How do you grip a surface that is oily in one place, positively charged right beside it, and elsewhere offers little but backbone and small polar groups? That is the problem posed by this site on bacterial large ribosomal subunit protein bL9, where phenylalanines sit among lysines, arginines, glycines and serines. The binder is a helical miniprotein of 90 residues. All structures and binding outcomes described here are computed, not measured.

The target sequence is: MANMQVILLEALQGVGKIGDTVRVKGGFARNFLLPRGKALVATKSNTEKFNAQKAELEAKSAAAKSAAEKKAAELEGVKLELSRFASETGQLYGSVKAKDLVSELSAKGIKVSASEILIANPLKEVGETSIRVALHPEVIITVPVTITRQSA

The starting design is: DEEREILELLESIDPEQEIIINQFAAAWYENDDEEAVIEFFVNRIENSGDEDRRRYRNAAAIVYYIFFADEDEESDEFEEEVYRFLEEEQ

Computed backbone of the complex, before any changes:
Amino acid sequence: MANMQVILLEALQGVGKIGDTVRVKGGFARNFLLPRGKALVATKSNTEKFNAQKAELEAKSAAAKSAAEKKAAELEGVKLELSRFASETGQLYGSVKAKDLVSELSAKGIKVSASEILIANPLKEVGETSIRVALHPEVIITVPVTITRQSA
Amino acid sequence: DEEREILELLESIDPEQEIIINQFAAAWYENDDEEAVIEFFVNRIENSGDEDRRRYRNAAAIVYYIFFADEDEESDEFEEEVYRFLEEEQ
Repeated sequence: MANMQVILLEALQGVGKIGDTVRVKGGFARNFLLPRGKALVATKSNTEKFNAQKAELEAKSAAAKSAAEKKAAELEGVKLELSRFASETGQLYGSVKAKDLVSELSAKGIKVSASEILIANPLKEVGETSIRVALHPEVIITVPVTITRQSA
Repeated sequence: DEEREILELLESIDPEQEIIINQFAAAWYENDDEEAVIEFFVNRIENSGDEDRRRYRNAAAIVYYIFFADEDEESDEFEEEVYRFLEEEQ
């Protein structure tokens, strides 16, 4: 495996937190993490550079995480209810998409982008399920969703 | 030629695209199985709205072709599915 060790300059979901030294695919590092300032090659010199910038980077990271946690608190206790046309067996004629959930959250005064909504399984039937909202790599919450059959 | 086009996408990534790319890249580190990664990509694309579908397809292509491609580990099935996602945009 062509892997590279890097020091993370920001939290990356599934990979690590700011300041972590992690092994990543070389192509990921060379084409995305390094050019975009998301990581440094894990050398002694770059470890010293990270340590010199540590307080500022951690403050930015903490601010971003704190903002996400504040927004997550707005979602606490929120339950989404949608009414859709469905067959007699409960199958929706179309699936509920992320933008539909964005609209429902917006109606409750909560702004979330469609890219932050993670739907593990297509929402194609009536019933109770859940989705995840990824507000930050370290702040991911579960929101219950109930889909009821809309009467004609 | 497709690789050149995909590399050009890297130069114009906006913040929303970056979020999606990070999520797709995370799938490789959260899953040890290429089939699980493909399923993850497909589910995200299918659950997106029509207006965001291009962003999700572009993210899949970037992650597969640029980030994680190895000459000796390339899969015909995975490559074909990513290629089809790109073709549907046109």

Each trial mutates the incumbent, meaning the best design so far. Residues belong to the binder unless they are marked as the target's.

What verdict would you give I66L? Neutral: predicted binding is flat, and the starting design stays. In helix 4, I66 rests against target N31. Leucine, which branches farther from the backbone, also reaches target G27, F28 and F32, and its main chain hydrogen-bonds to that of target F28. A broader footprint does not automatically make a better design.

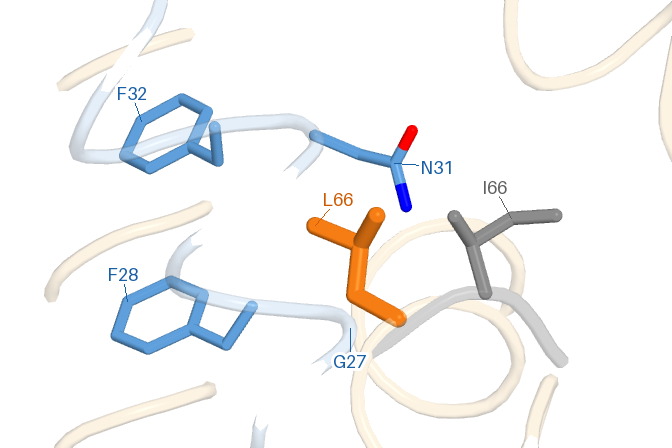
I66L beside target G27, F28, N31 and F32, with the old side chain in gray, the new one in orange and target residues in blue. Throughout, dashed lines are the polar contacts of just the one model drawn; only those that persist from model to model count as bonds in the text.

Would E16D/E46R/R55M make a stronger or weaker binder? Stronger, by prediction, and all three mutations are carried forward. In helix 2, E16 hydrogen-bonds to target S115, while the shorter aspartate bonds to both S113 and S115 of the target. In helix 3, R46 keeps the backbone hydrogen bond to target K97 and adds contact with target P122. Position 55, in helix 4, has no steady contact either way. Elsewhere, I19 meets target S115, and F67 and D70 gain hydrogen bonds to target K25 and N31, respectively. Aspartate plausibly suits the serines, but no single mutation can take the credit.

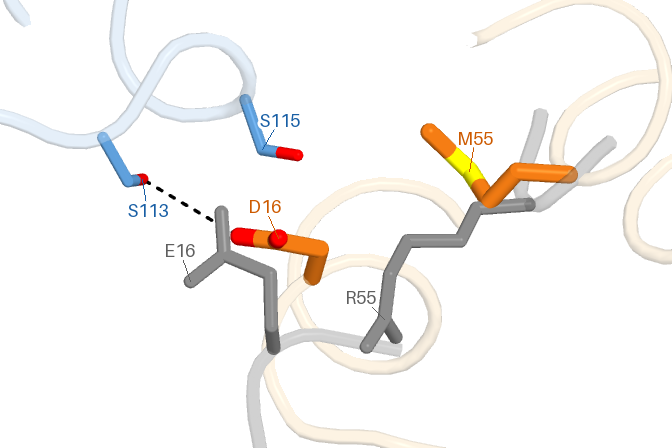
E16D and R55M, shown with target S113 and S115.

What would you predict for target engagement with I21E/E71Q? Probably far weaker engagement, so the incumbent stands. I21, in helix 2, lies against target F32. E71, in helix 4, touches target G26, hydrogen-bonds to the backbone of target G27 and forms a salt bridge with target R30. The variant cannot be placed reliably on the target, so its contacts are unknown. Putting a charge beside an aromatic ring and removing one beside an arginine could each be costly.

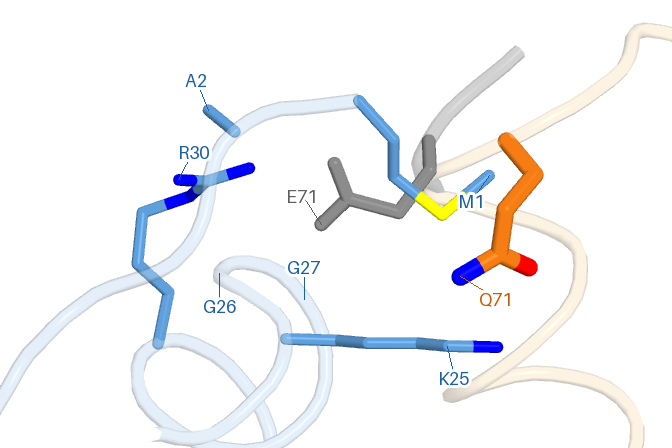
E71Q near target K25, G26, G27 and R30.

What's the likely effect of L7Q? A predicted gain in binding, and Q7 joins the incumbent. Neither leucine nor glutamine at this helix 1 position makes lasting contact with the target, so the contacts do not explain the result. A polar side chain may suit this part of the binder's own surface, though that is a guess.

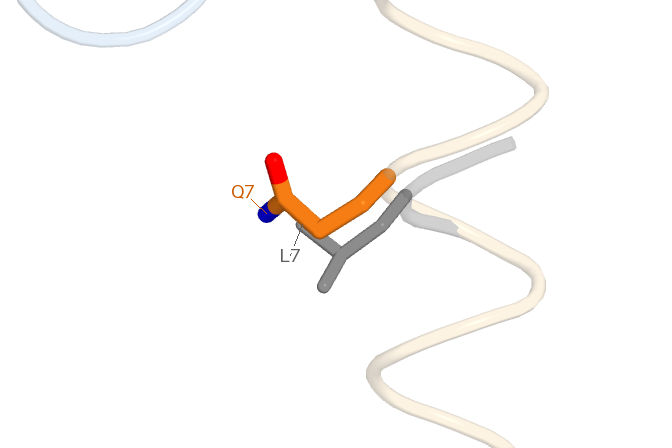
L7Q, with no target residue close enough to be drawn.

The E30S/D50P/I66L variant and the incumbent bind about equally: true or false? True, as modelled, and the mutations are not kept. In helix 2, E30 leans on target G14, which the smaller serine only grazes. Loop position 50 has no steady contact before or after. L66 extends the contact at target F28 to target N31 and F32, and again makes its backbone hydrogen bond. Elsewhere, R44 meets target S115 and D52 pairs with target K99. Small gains and losses may cancel, or none may matter much.

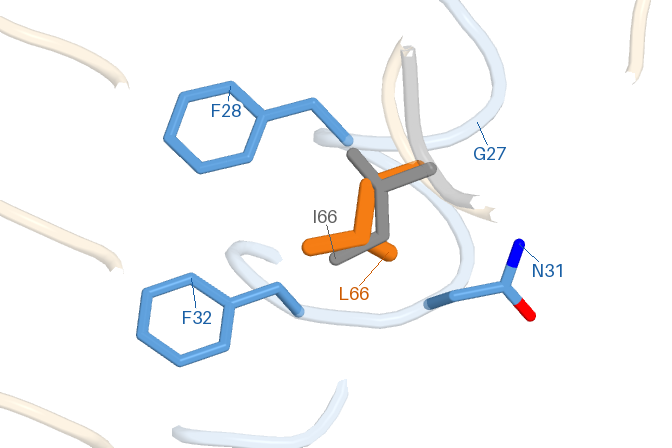
I66L with target G27, F28, N31 and F32.

How would you judge D16L? Very unfavourable: predicted binding falls sharply, and D16 stays. Aspartate sits against target S115 and hydrogen-bonds to it, whereas leucine hardly reaches it. N43 also loses its hydrogen bond to the backbone of target I119. The two side chains have similar shapes, which suggests that this spot needs a hydrogen-bond acceptor, something the original glutamate also supplies.

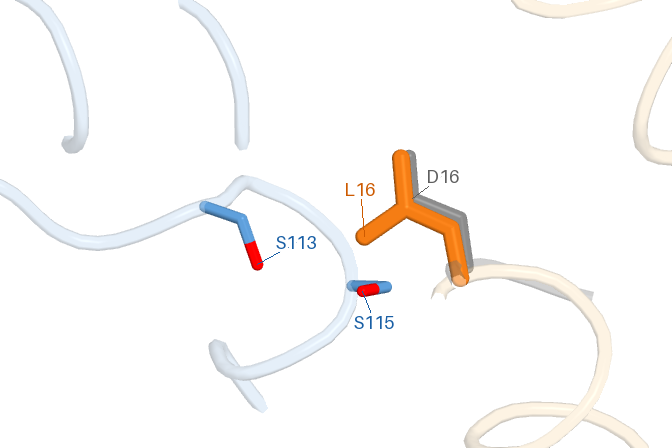
D16L beside target S113 and S115.

If D70N/E71D were made, would you call the result stronger or weaker? Weaker, in the prediction, and the pair is dropped. Both helix 4 acids form salt bridges with target R30. N70 keeps a hydrogen bond to target N31 and touches target G27, but trades its salt bridge for a hydrogen bond. D71 keeps its salt bridge and its bond to the backbone of target G27, but loses the one to target G26. Less charge and shorter reach are both plausible causes, and new contacts at R44 and I66 do not make up the difference.

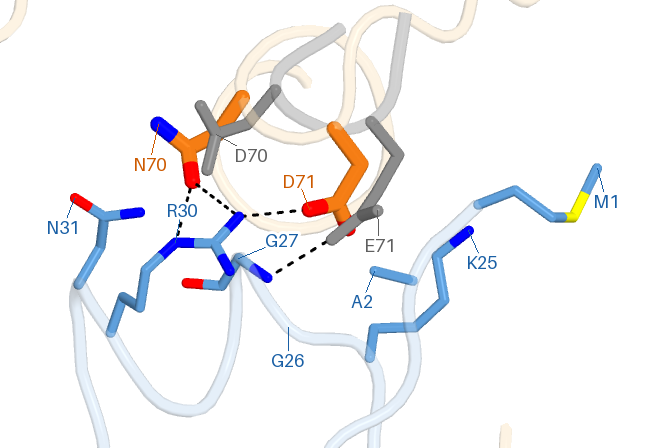
D70N and E71D near target G26, G27, R30 and N31.

What consequence do you expect from D16Y/E71W? Much weaker predicted engagement, leaving the incumbent in place. D16 hydrogen-bonds to target S115, while E71 ties together target R30 and the backbone of target G26 and G27. With bulky aromatics replacing both acids, no trustworthy bound arrangement emerges. Lost polar pairing or crowding could be responsible, at either position.

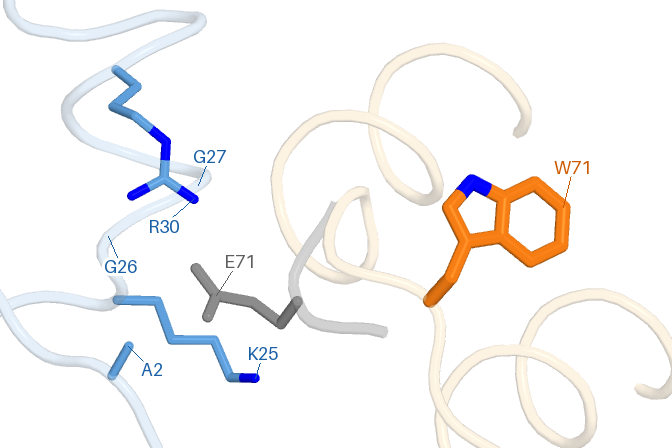
E71W, with the variant laid onto the earlier design's pose, near target K25, G26, G27 and R30.

What is N43M likely to do? It brings a large predicted loss in binding and is discarded. From helix 3, N43 hydrogen-bonds to the backbone of target I119 and A120. Methionine instead lies against target N121 and P122. Exposed backbone needs polar partners when a binder displaces its water, and a greasy thioether is presumably a poor substitute for an amide.

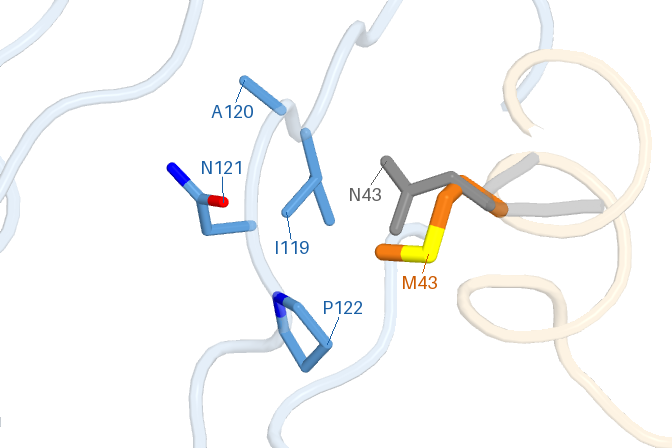
N43M alongside target I119, A120, N121 and P122.

True or false: N47F binds about as well as the incumbent? False; it is predicted to bind far worse, so N47 remains. This helix 3 asparagine nestles against target I119 and hydrogen-bonds to its backbone, while its own main chain bonds to that of target A98. Phenylalanine exchanges all of this for contact with target P122. N43 also loses its bonds to the target backbone, and E18 its close contact with target K38, suggesting that the ring disturbs more than its own site.

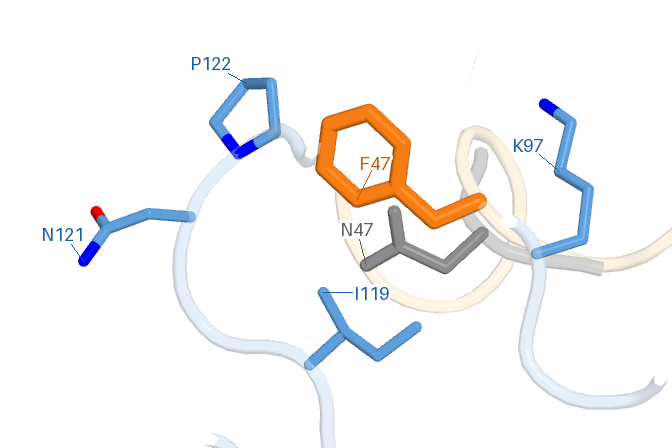
N47F among target K97, I119, N121 and P122.

What verdict does L10Q deserve? Unfavourable: computed binding goes down, and leucine is retained. L10, in helix 1, rests on target N31. Glutamine hydrogen-bonds to that residue's backbone and to target R36, and touches target P35. Elsewhere, I66 gains contacts, but E51 leaves target K99 and F67 loses its backbone bond to target K25. The new hydrogen bonds may not repay those losses and the cost of stripping water from an amide.

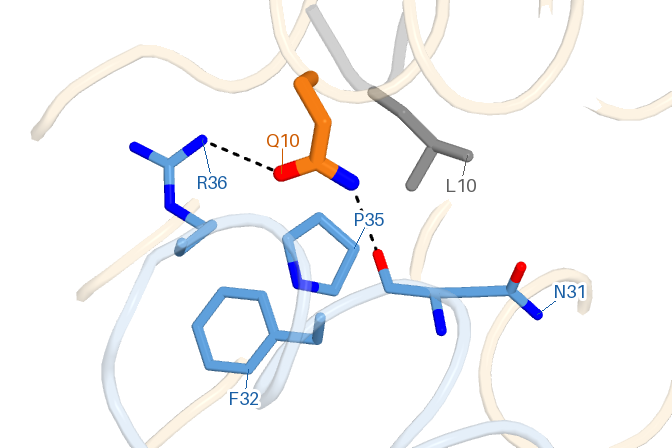
L10Q, with the old binder laid onto the new pose, near target N31, F32, P35 and R36.

Is R44Y/I66L a stronger or weaker binder? Stronger, as computed, and it becomes the incumbent. In helix 3, tyrosine preserves arginine's hydrogen bond to the backbone of target S115 and adds packing against target S115 and L118. L66 spreads across target G27, F28, N31 and F32, where isoleucine meets only target F28. I19 and Q23 gain contacts, while E18, N22 and N43 give some up. Since I66L is neutral in earlier backgrounds, it is tempting to credit the tyrosine, but this trial cannot separate either mutation from the combination.

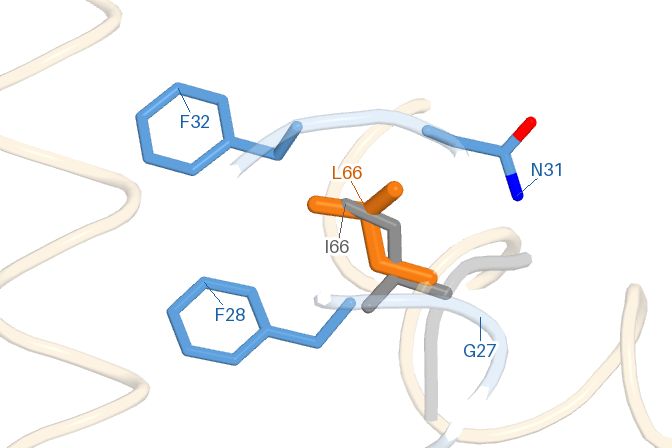
I66L against target G27, F28, N31 and F32.

Can you predict how I13L/Y44K affects engagement? Probably no change in modelled engagement, and the incumbent holds. At loop position 13, leucine touches target F32 and R36 just as isoleucine does. K44 gives up the ring's packing but hydrogen-bonds to the backbone of target S115 and I117. The recent gains at I19 and Q23 vanish, while E18 and N22 recover contacts. An aromatic ring at position 44 therefore looks optional, at least alongside L13.

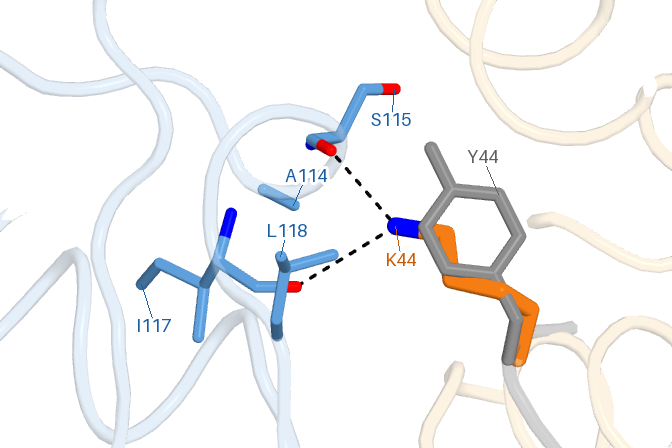
Y44K near target A114, S115, I117 and L118.

What's the likely result of A26G/L66N/E71D? A large loss in predicted binding, and none of it is kept. A26, in helix 2, touches target Q13, L66 covers the target's F28 and F32, and E71 pairs with target R30. The variant has no dependable placement to inspect. Glycine can loosen a helix, asparagine is a poor match for aromatic rings, and aspartate shortens an acid's reach, so any of them might contribute.

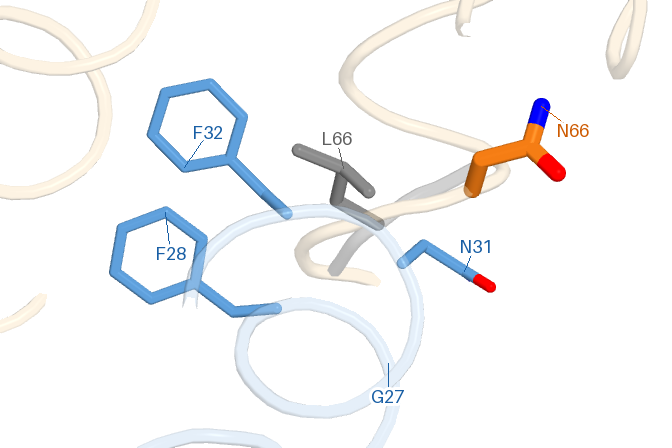
L66N with target G27, F28, N31 and F32.

Is it true that Y65L and the incumbent bind about equally? No; the variant is predicted to bind far worse, and Y65 stays. This helix 4 tyrosine lies against target N31, whereas leucine makes no persistent target contact. The backbone hydrogen bond between S48 and target K99 also disappears. The penalty is large for such a modest footprint, so the ring may also help hold the binder in shape.

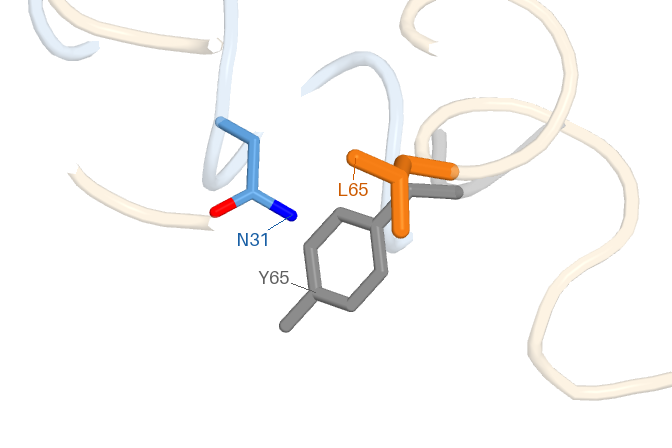
Y65L beside target N31.

What is your verdict on I19R/Y65L? Strongly unfavourable: predicted binding drops steeply, and the incumbent is unchanged. In helix 2, R19 retains isoleucine's contacts with target S115 and E116 and adds a hydrogen bond to the serine. L65 again loses touch with target N31, and L66 slips off target G27. Y65L alone causes a large loss, so arginine may be harmless, but it offers no rescue.

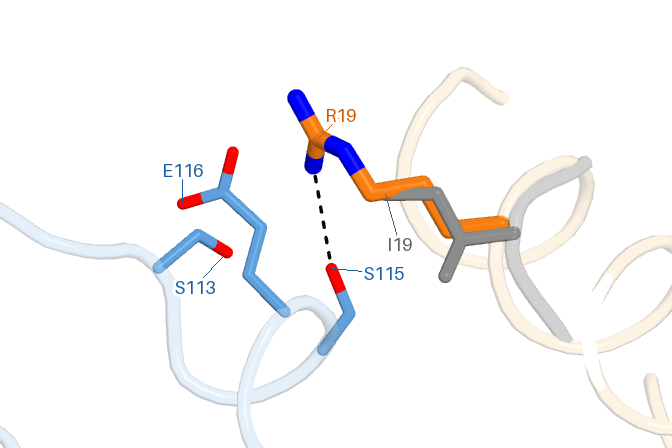
I19R near target S113, S115 and E116.

Would you call D52E/Y65L stronger or weaker? Far weaker, by prediction, and it is set aside. Loop residue D52 has no steady target partner, and the longer glutamate merely brushes target K99 and A114. L65 once more lacks the tyrosine's contact with target N31. Removal of that ring is the simplest explanation.

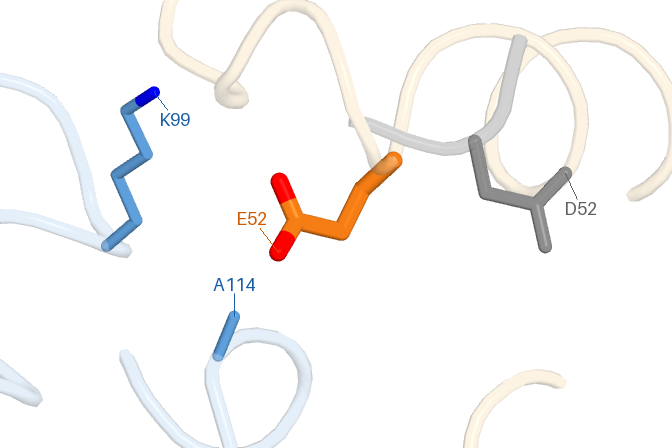
D52E near target K99 and A114.

The best design overall carries L7Q/E16D/R44Y/E46R/R55M/I66L. It is predicted to bind far better than the start, and its interface is modelled with confidence.

Its sequence is: DEEREIQELLESIDPDQEIIINQFAAAWYENDDEEAVIEFFVNYIRNSGDEDRRMYRNAAAIVYYLFFADEDEESDEFEEEVYRFLEEEQ

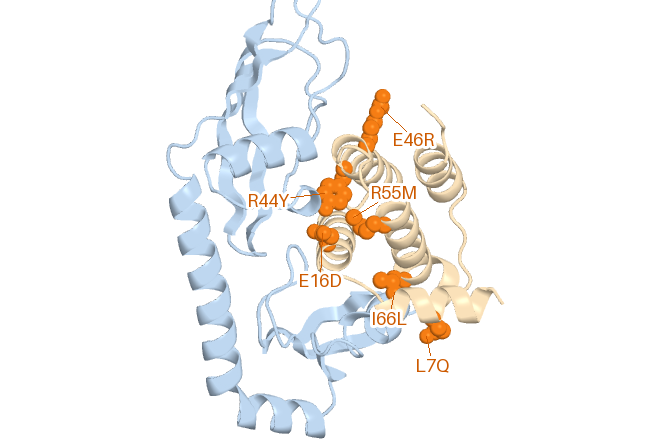
The whole final complex, with the target in pale blue, the binder in pale orange and side chains that differ from the start as orange spheres.

So what does this target want? Around its F28 and F32, the predictions favor a hydrophobic cover, supplied by binder I13, I21, A25, Y29, L66 and F67, with L10 and the ring of Y65 against target N31. Along the charged rim they favor acids: E18 for target R36 and K38, D70 and E71 for target R30, and E73 for target K25. The polar side calls for a short acceptor, D16, at target S113 and S115, and for asparagines at binder positions 43 and 47, near the backbone around target I119. Position 44 is more permissive, with tyrosine, lysine and arginine each donating a hydrogen bond to the target backbone.

The predictions argue against greasy or bulky replacements at binder positions 16, 43 and 47, glutamine at 10 and leucine at 65. Less directly, since the evidence comes from combined mutations, they discourage polar residues at 21 and 66 and tampering with the acids at 70 and 71. They favor matching each patch's chemistry over simply adding contacts.